Engineer: How does a helical binder grip a site made mostly of loops, where greasy side chains, exposed backbone and charges sit together? The target is a NIPSNAP domain-containing protein from a Euryarchaeota archaeon.

Target sequence: MDKDRKERRVTLTDAFRMRRSGVNMLYMTSFNVKEGRVREFQTWIKNNEDVMQKSAPRGWTYRGTYGYVLGFGRYGGAQLWECNKYGDFDAWREHSDPGWTRIAEEFDGFLSEQPGESVLLREMGDVKVIEAKKPKK

Starting 75-residue minibinder: PPRPPTPAQARRQDRAFRRIKREIRGHRAPTGASELILRIYEREFRKAAGDADKRARILAMAENLLGLLEDRAAQ

Predicted starting complex, target first:
């Protein structure tokens, strides 16, 4: 138990900074599939997940594409990726792999016209514990 | 705001929902969870009668549940 580690101030930049020991940022893209195409999309995902993993931009790990079974918000599906640092977004933006391009175009073709949403998440438990004000008992 | 379905879209959504429910209920590996989830879908689908986009999402959720049941049956 480490009781009194000297801590840096946690800033927004620190919240996105890579932690090599498995503390990753989670990039979640939420979407809706065109009505009537959900089963076809499921099959397409199954057939193309290997290419998603193999052709992914450097620094990115494919975690999966998920369909809601319960959840009555604005989206029916989500795709999850891990990255380690802000610079990984440059790699995503600059990525020009032909397999990646084909997958991205085909994926987009399944999406409804409803807007999607992208969010970047970090583990809330990946903060340093600060005990500066705890009294000793 | 909600986008009402056209009459043709409403009919397609109704048919799709009946089909998917029938398929889910026809699986040999029923769980109490899947029937509870179906009852939730039915309530939400009725509530969403004026919202074509929400009904499409409920249909997608039902297709995902059906897919889970099909995958378990194939194991």
């Amino acid at each position: 138990m480490d009781k009194d580690r000297k801590e840096r101030r946690v800033t927004l930049t620190d919240a996105f900074r890579m932690r090599r020991s498995g503390v990753n940022m989670l990039y979640m893209t939420s979407f809706n599939v065109k009505e009537g195409r959900v089963r076809e999309f499921q099959t397409w995902i199954k057939n193309n997940e290997d290419v998603m993993q193999k052709s992914a931009p450097r620094g990115w790990t494919y975690r999966g594409t998920y369909g809601y079974v319960l959840g009555f918000g604005r989206y029916g599906g989500a795709q999850l990726w891990e990255c380690n640092k802000y610079g990984d977004f440059d790699a995503w933006r600059e990525h020009s792999d032909p397999g990646w391009t084909r997958i991205a175009e085909e994926f987009d073709g399944f999406l409804s016209e409803q807007p999607g949403e992208s969010v970047l998440l970090r583990e809330m438990g990946d903060v340093k514990v600060i005990e500066a004000k705890k009294p000793k008992k | 705001p909600p986008r009402p379905p056209t009459p043709a879209q409403a009919r397609r959504q109704d048919r799709a929902f009946r089909r998917i429910k029938r398929e889910i209920r026809g699986h040999r590996a029923p769980t109490g969870a899947s029937e509870l989830i179906l009852r939730i879908y039915e309530r939400e689908f009725r509530k969403a009668a004026g919202d074509a986009d929400k009904r499409a999402r409920i249909l997608a959720m039902a297709e995902n549940l059906l897919g889970l049941l099909e995958d378990r049956a194939a194991q």

Analyst: All structures and changes in binding here are computed rather than measured. Binder helix 3 lies along the target loop from Y68 to Y75, helix 2 covers that loop's L70 and F72, and helix 1 reaches target E35.

Engineer: Is the binder's Y41W mutant predicted to bind more strongly than the start?

Analyst: No, about equally. On helix 2, tryptophan keeps tyrosine's hydrogen bond to the target V69 backbone and adds contact with L70. Binder E44 and I58 leave target F72, perhaps cancelling the gain.

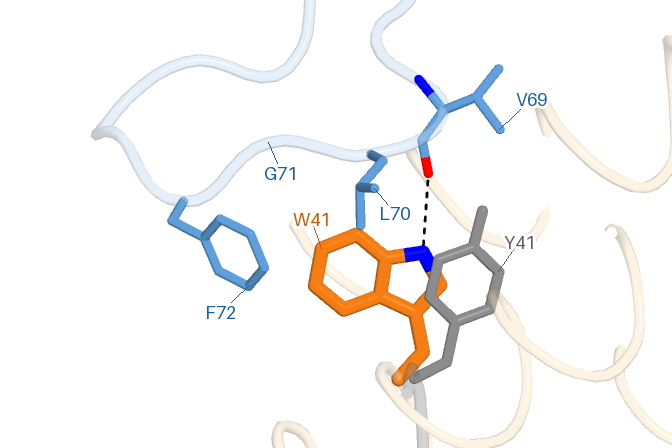
Y41W, with the old side chain gray, the new one orange, and target V69, L70 and F72 blue. The close-ups each come from a single predicted structure, whose polar contacts are dashed; only those that persist from model to model count as bonds in the text.

Engineer: Does M61F bind less or more avidly in the prediction?

Analyst: Less avidly. Both side chains lie against target Y68 through F72, but binder R57 loses its bond to the target G73 backbone. The rigid ring may fit this loop less well.

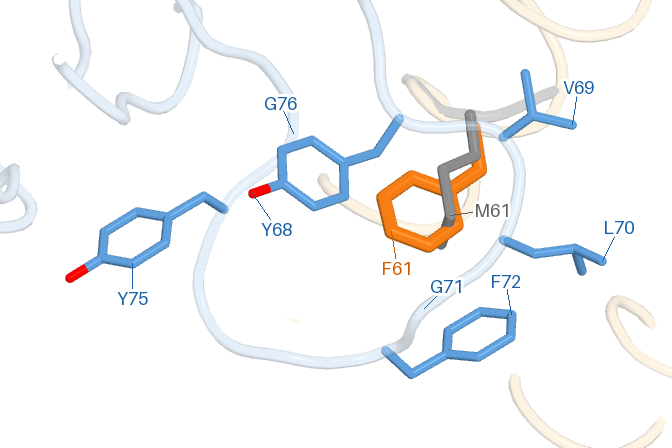
M61F beside target Y68 through F72.

Engineer: Predicted weaker or stronger: A56L?

Analyst: Much weaker. Alanine sits against target E35, and with leucine the binder has no reliable placement, suggesting there is little room here.

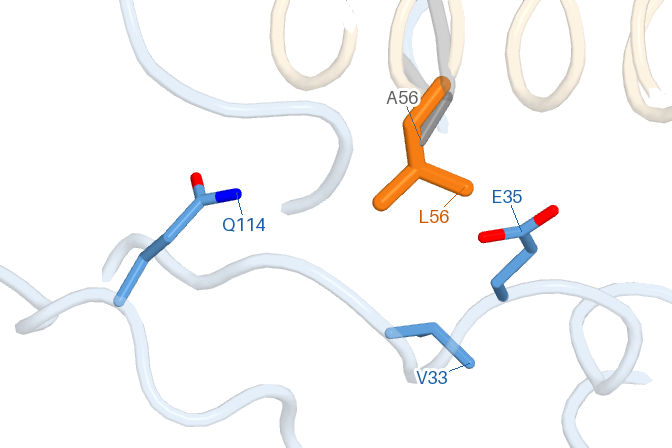
A56L near target V33, E35 and Q114.

Engineer: Is M61K expected to strengthen binding?

Analyst: No, to weaken it. Lysine hydrogen-bonds to the target backbone at G71 and Y75 but gives up methionine's contact with V69 and L70. Burying a charge may also be costly.

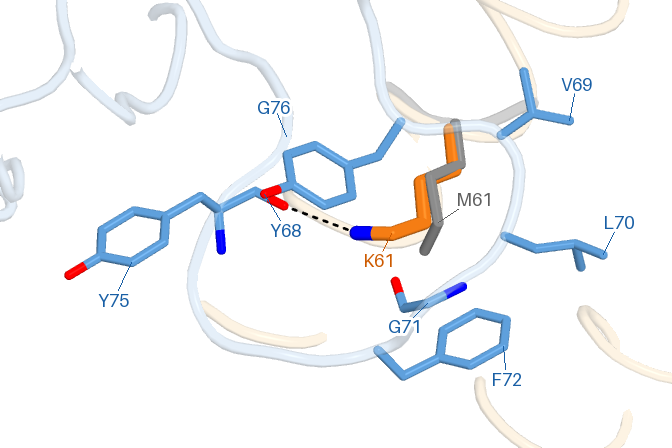
M61K with target Y68 through F72, and Y75.

Engineer: Is M61Q modelled as less or more avid?

Analyst: Less avid. Glutamine bonds to the target G71 backbone but retains packing only against Y68. For this side chain, the bond apparently does not repay the loss.

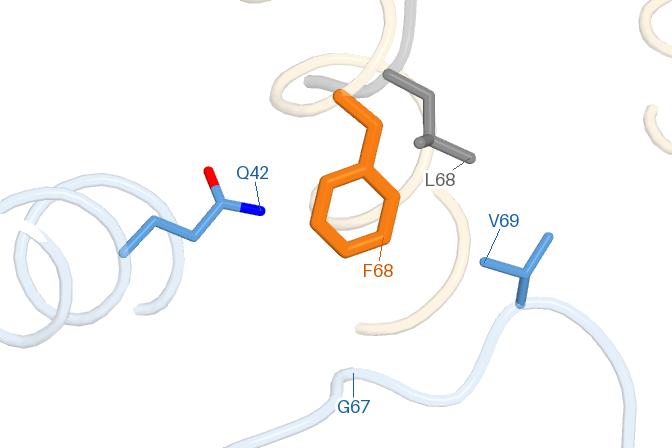
M61Q beside target Y68 through F72.

Engineer: Weaker or stronger with L68F?

Analyst: Weaker, as predicted. Leucine grazes target V69, whereas phenylalanine finds no lasting partner, and binder M61 slips off target G71. These small changes do not clearly explain the result.

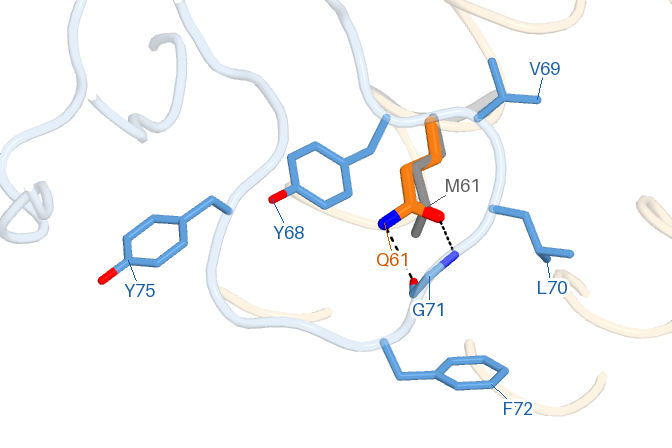
L68F near target Q42, G67 and V69.

Engineer: Is R57L a stronger binder in the model?

Analyst: No, weaker. Leucine still touches target R74 and Y75, but loses arginine's contact with N32 and its hydrogen bonds to Q114 and the G73 backbone. The polar tip probably matters.

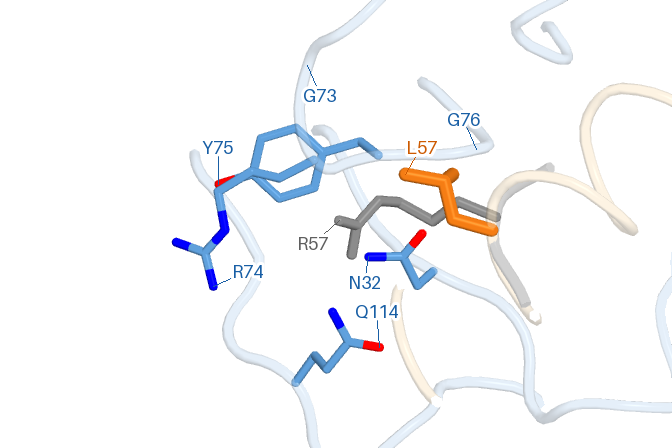
R57L among target N32, G73, R74, Y75 and Q114.

Engineer: Should we expect R57F to bind less or more avidly?

Analyst: Far less avidly. No dependable bound arrangement emerges. The ring cannot supply arginine's hydrogen bonds and may crowd the loop.

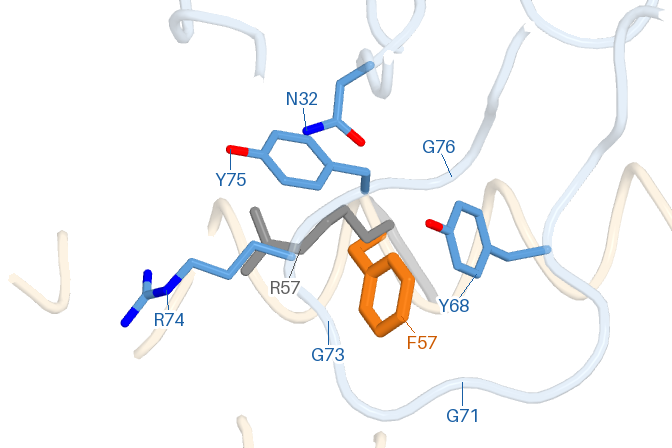
R57F near target N32, G73, R74 and Y75.

Engineer: Predicted weaker or stronger: L36R?

Analyst: Neither. This helix 2 position makes no sustained contact with the target as leucine or arginine, so leucine stays.

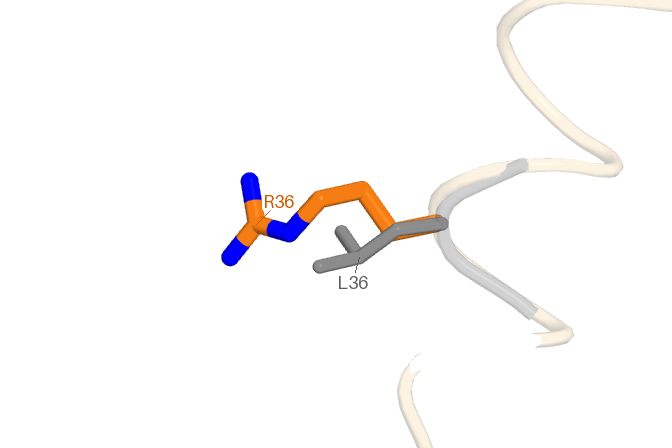
L36R, with no target residue close enough to draw.

Engineer: Does I40M+R57Q bind more strongly than the best design so far, still the start?

Analyst: No, it is predicted weaker. Methionine covers target L70 and F72 as isoleucine does. Glutamine bonds to the target backbone at G73 and Y75 but loses N32 and Q114. Binder K54 and N64 also gain bonds to that backbone, so extra hydrogen bonds guarantee nothing. Neither substitution can be blamed alone.

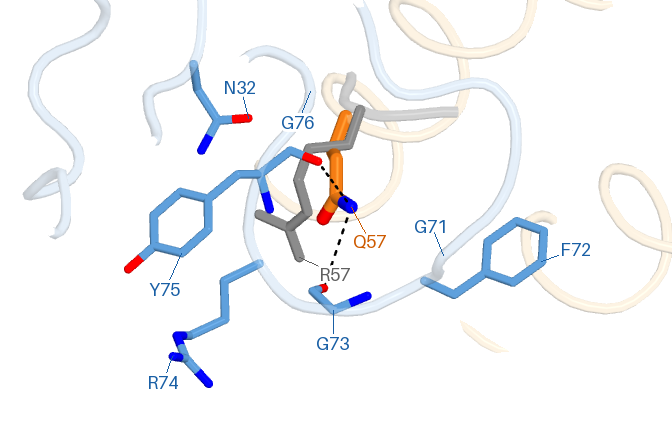
R57Q near target N32, G73, R74 and Y75.

Engineer: Is M61N+R72L computed to bind less or more avidly?

Analyst: More avidly, and both substitutions carry forward. Asparagine stays against target Y68 and V69 and trades methionine's other packing for a bond to the G71 backbone. Binder D71 gains a salt bridge to target K46, while binder N64 loses its bond to target Q42. Glutamine also bonds to target G71, so asparagine's shorter reach may fit better. Binder position 72 has no lasting contact either way, but its contribution cannot be separated.

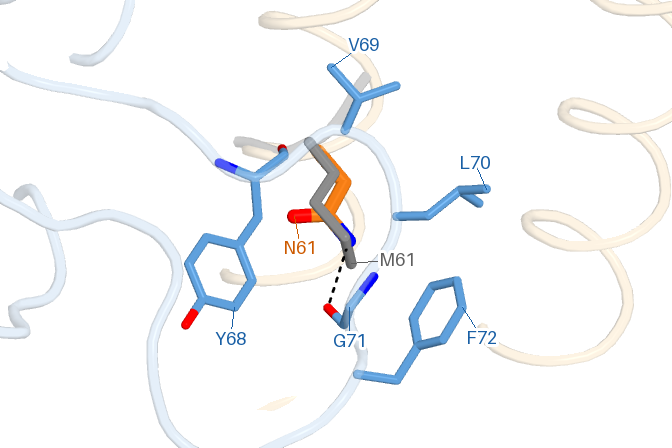
M61N beside target Y68 through F72.

Engineer: On that new design, weaker or stronger with N64Y+L66E?

Analyst: Much weaker, by prediction. Tyrosine lies against target Q42, G67 and V69 but lacks asparagine's bond to the Y68 backbone. Glutamate loses leucine's faint touch on target R39, and binder E63 loses its salt bridge there. Either substitution could be responsible.

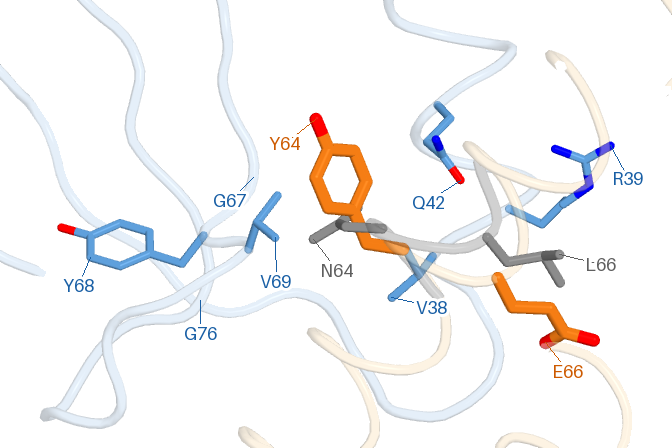
N64Y+L66E with target R39, Q42, G67, Y68 and V69.

Engineer: Is I40H+N64L predicted stronger than the best design so far?

Analyst: No, far weaker, and the complex cannot be modelled reliably. Histidine puts a polar ring where isoleucine meets target F72, and leucine cannot make asparagine's bond to the target Y68 backbone. Both mutants replacing binder N64 fare badly, though neither isolates it.

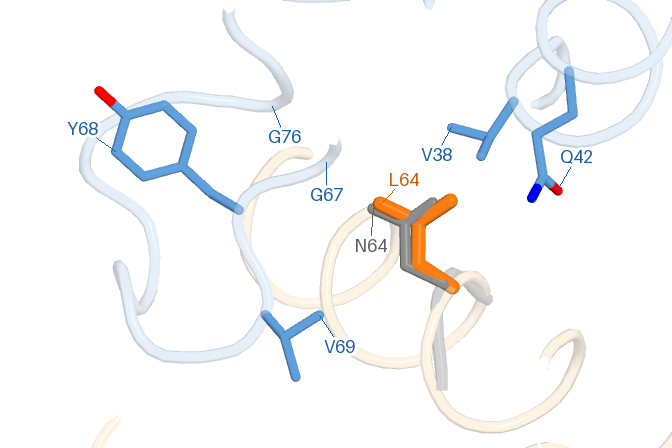
N64L near target G67, Y68, V69 and G76.

Engineer: Does the model make Q9H less or more avid?

Analyst: More avid, so it is kept. By this stage, glutamine on helix 1 only brushes target E35. Histidine rests against it and hydrogen-bonds to it, plausibly because the ring holds a donor toward the carboxylate.

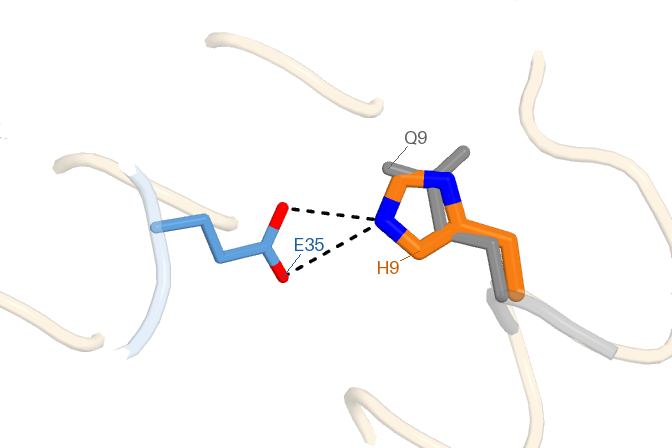
Q9H beside target E35.

Engineer: Predicted weaker or stronger: Y41V?

Analyst: Stronger, and it carries forward. Valine only skims target V69, giving up tyrosine's backbone bond there and its contact with F72. Binder I37 and I40 settle against target L70, and binder K54 against target G73, while binder R57 leaves target R74 and Y75. The smaller side chain may let the helices seat differently.

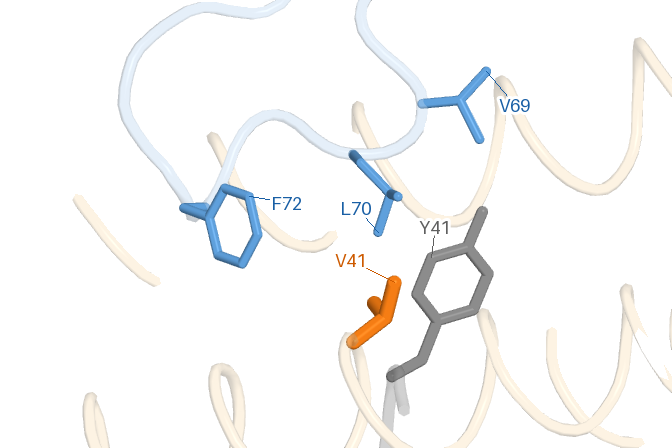
Y41V with target V69, L70 and F72.

Engineer: Is D53E+N61M expected to bind more strongly than that?

Analyst: No, far more weakly. Glutamate touches target Q114 as aspartate does. Asparagine now bonds to the target backbone at Y68, G73 and Y75, where methionine offers only packing. Binder R57 also loses its bond to target Q114. This suggests asparagine matters, although D53E may share the blame.

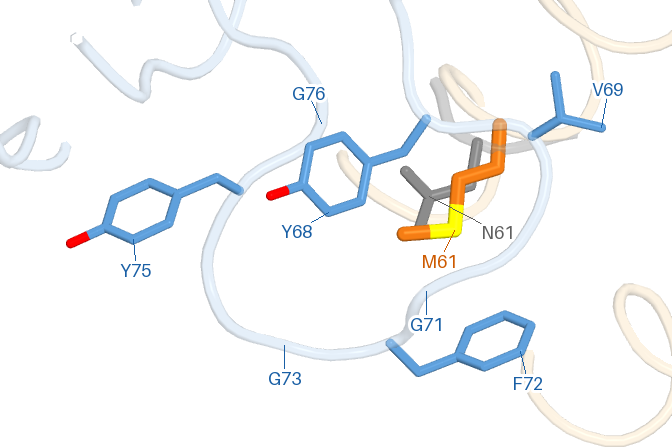
N61M among target Y68, G71, F72, G73 and Y75.

Engineer: Is R57P predicted to bind less or more avidly?

Analyst: Less avidly. Proline keeps contact with target N32, G73 and Q114 but loses arginine's hydrogen bonds, again suggesting that touching is not enough. It may also strain helix 3.

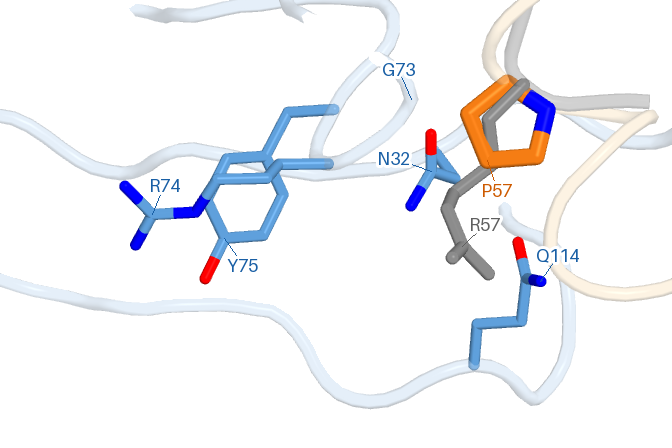
R57P near target N32, G73 and Q114.

Engineer: Weaker or stronger with E70D?

Analyst: Neither, in the prediction, so glutamate stays. The shorter aspartate loses the salt bridge to target R39, which seems dispensable, perhaps because binder E63 also pairs with that arginine.

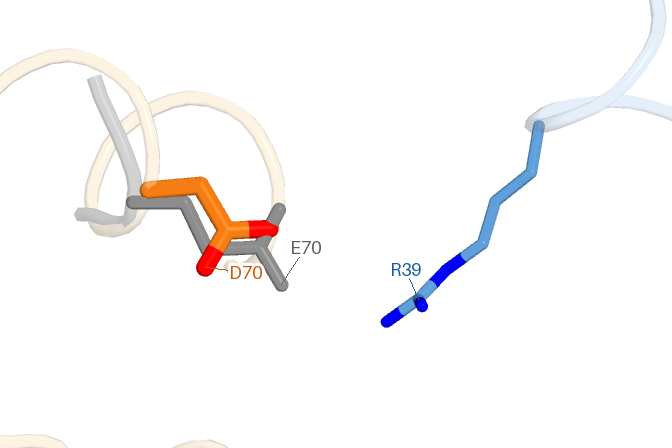
E70D near target R39.

Engineer: Which design comes out best overall?

Analyst: The one carrying Q9H+Y41V+M61N+R72L. Its predicted binding is far better than the start's, with a confidently modelled interface.

Final sequence: PPRPPTPAHARRQDRAFRRIKREIRGHRAPTGASELILRIVEREFRKAAGDADKRARILANAENLLGLLEDLAAQ

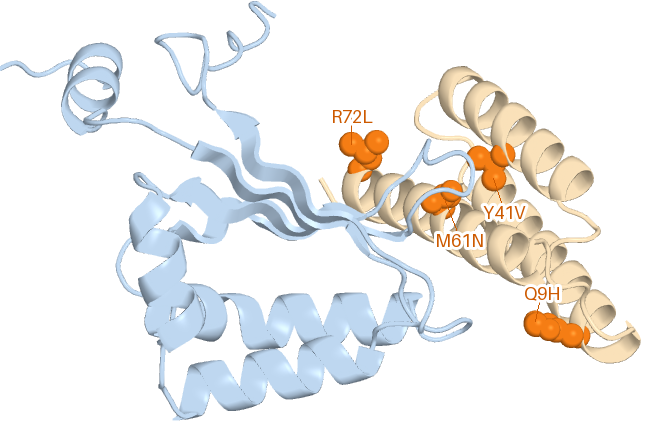
The final complex, with the target pale blue, the binder pale orange and the side chains of Q9H+Y41V+M61N+R72L as orange spheres.

Engineer: What does this target want from a binder?

Analyst: The predictions favor polar side chains on helix 3 that bond to the target's exposed backbone: arginine at 57, which also reaches target Q114, and asparagines at 61 and 64, though the evidence for those comes from paired substitutions. They favor histidine at 9 and a small alanine at 56 against target E35, and valine over tyrosine at 41. The best design also keeps binder I37, I40 and L65 on the greasy patch of target V69, L70 and F72, and binder E63 paired with target R39.

Binder positions 36 and 70 tolerate the substitutions tried. The predictions argue against extra bulk at 56 or 68, replacing R57, putting phenylalanine, lysine or glutamine at 61, and probably giving up the amide at 64.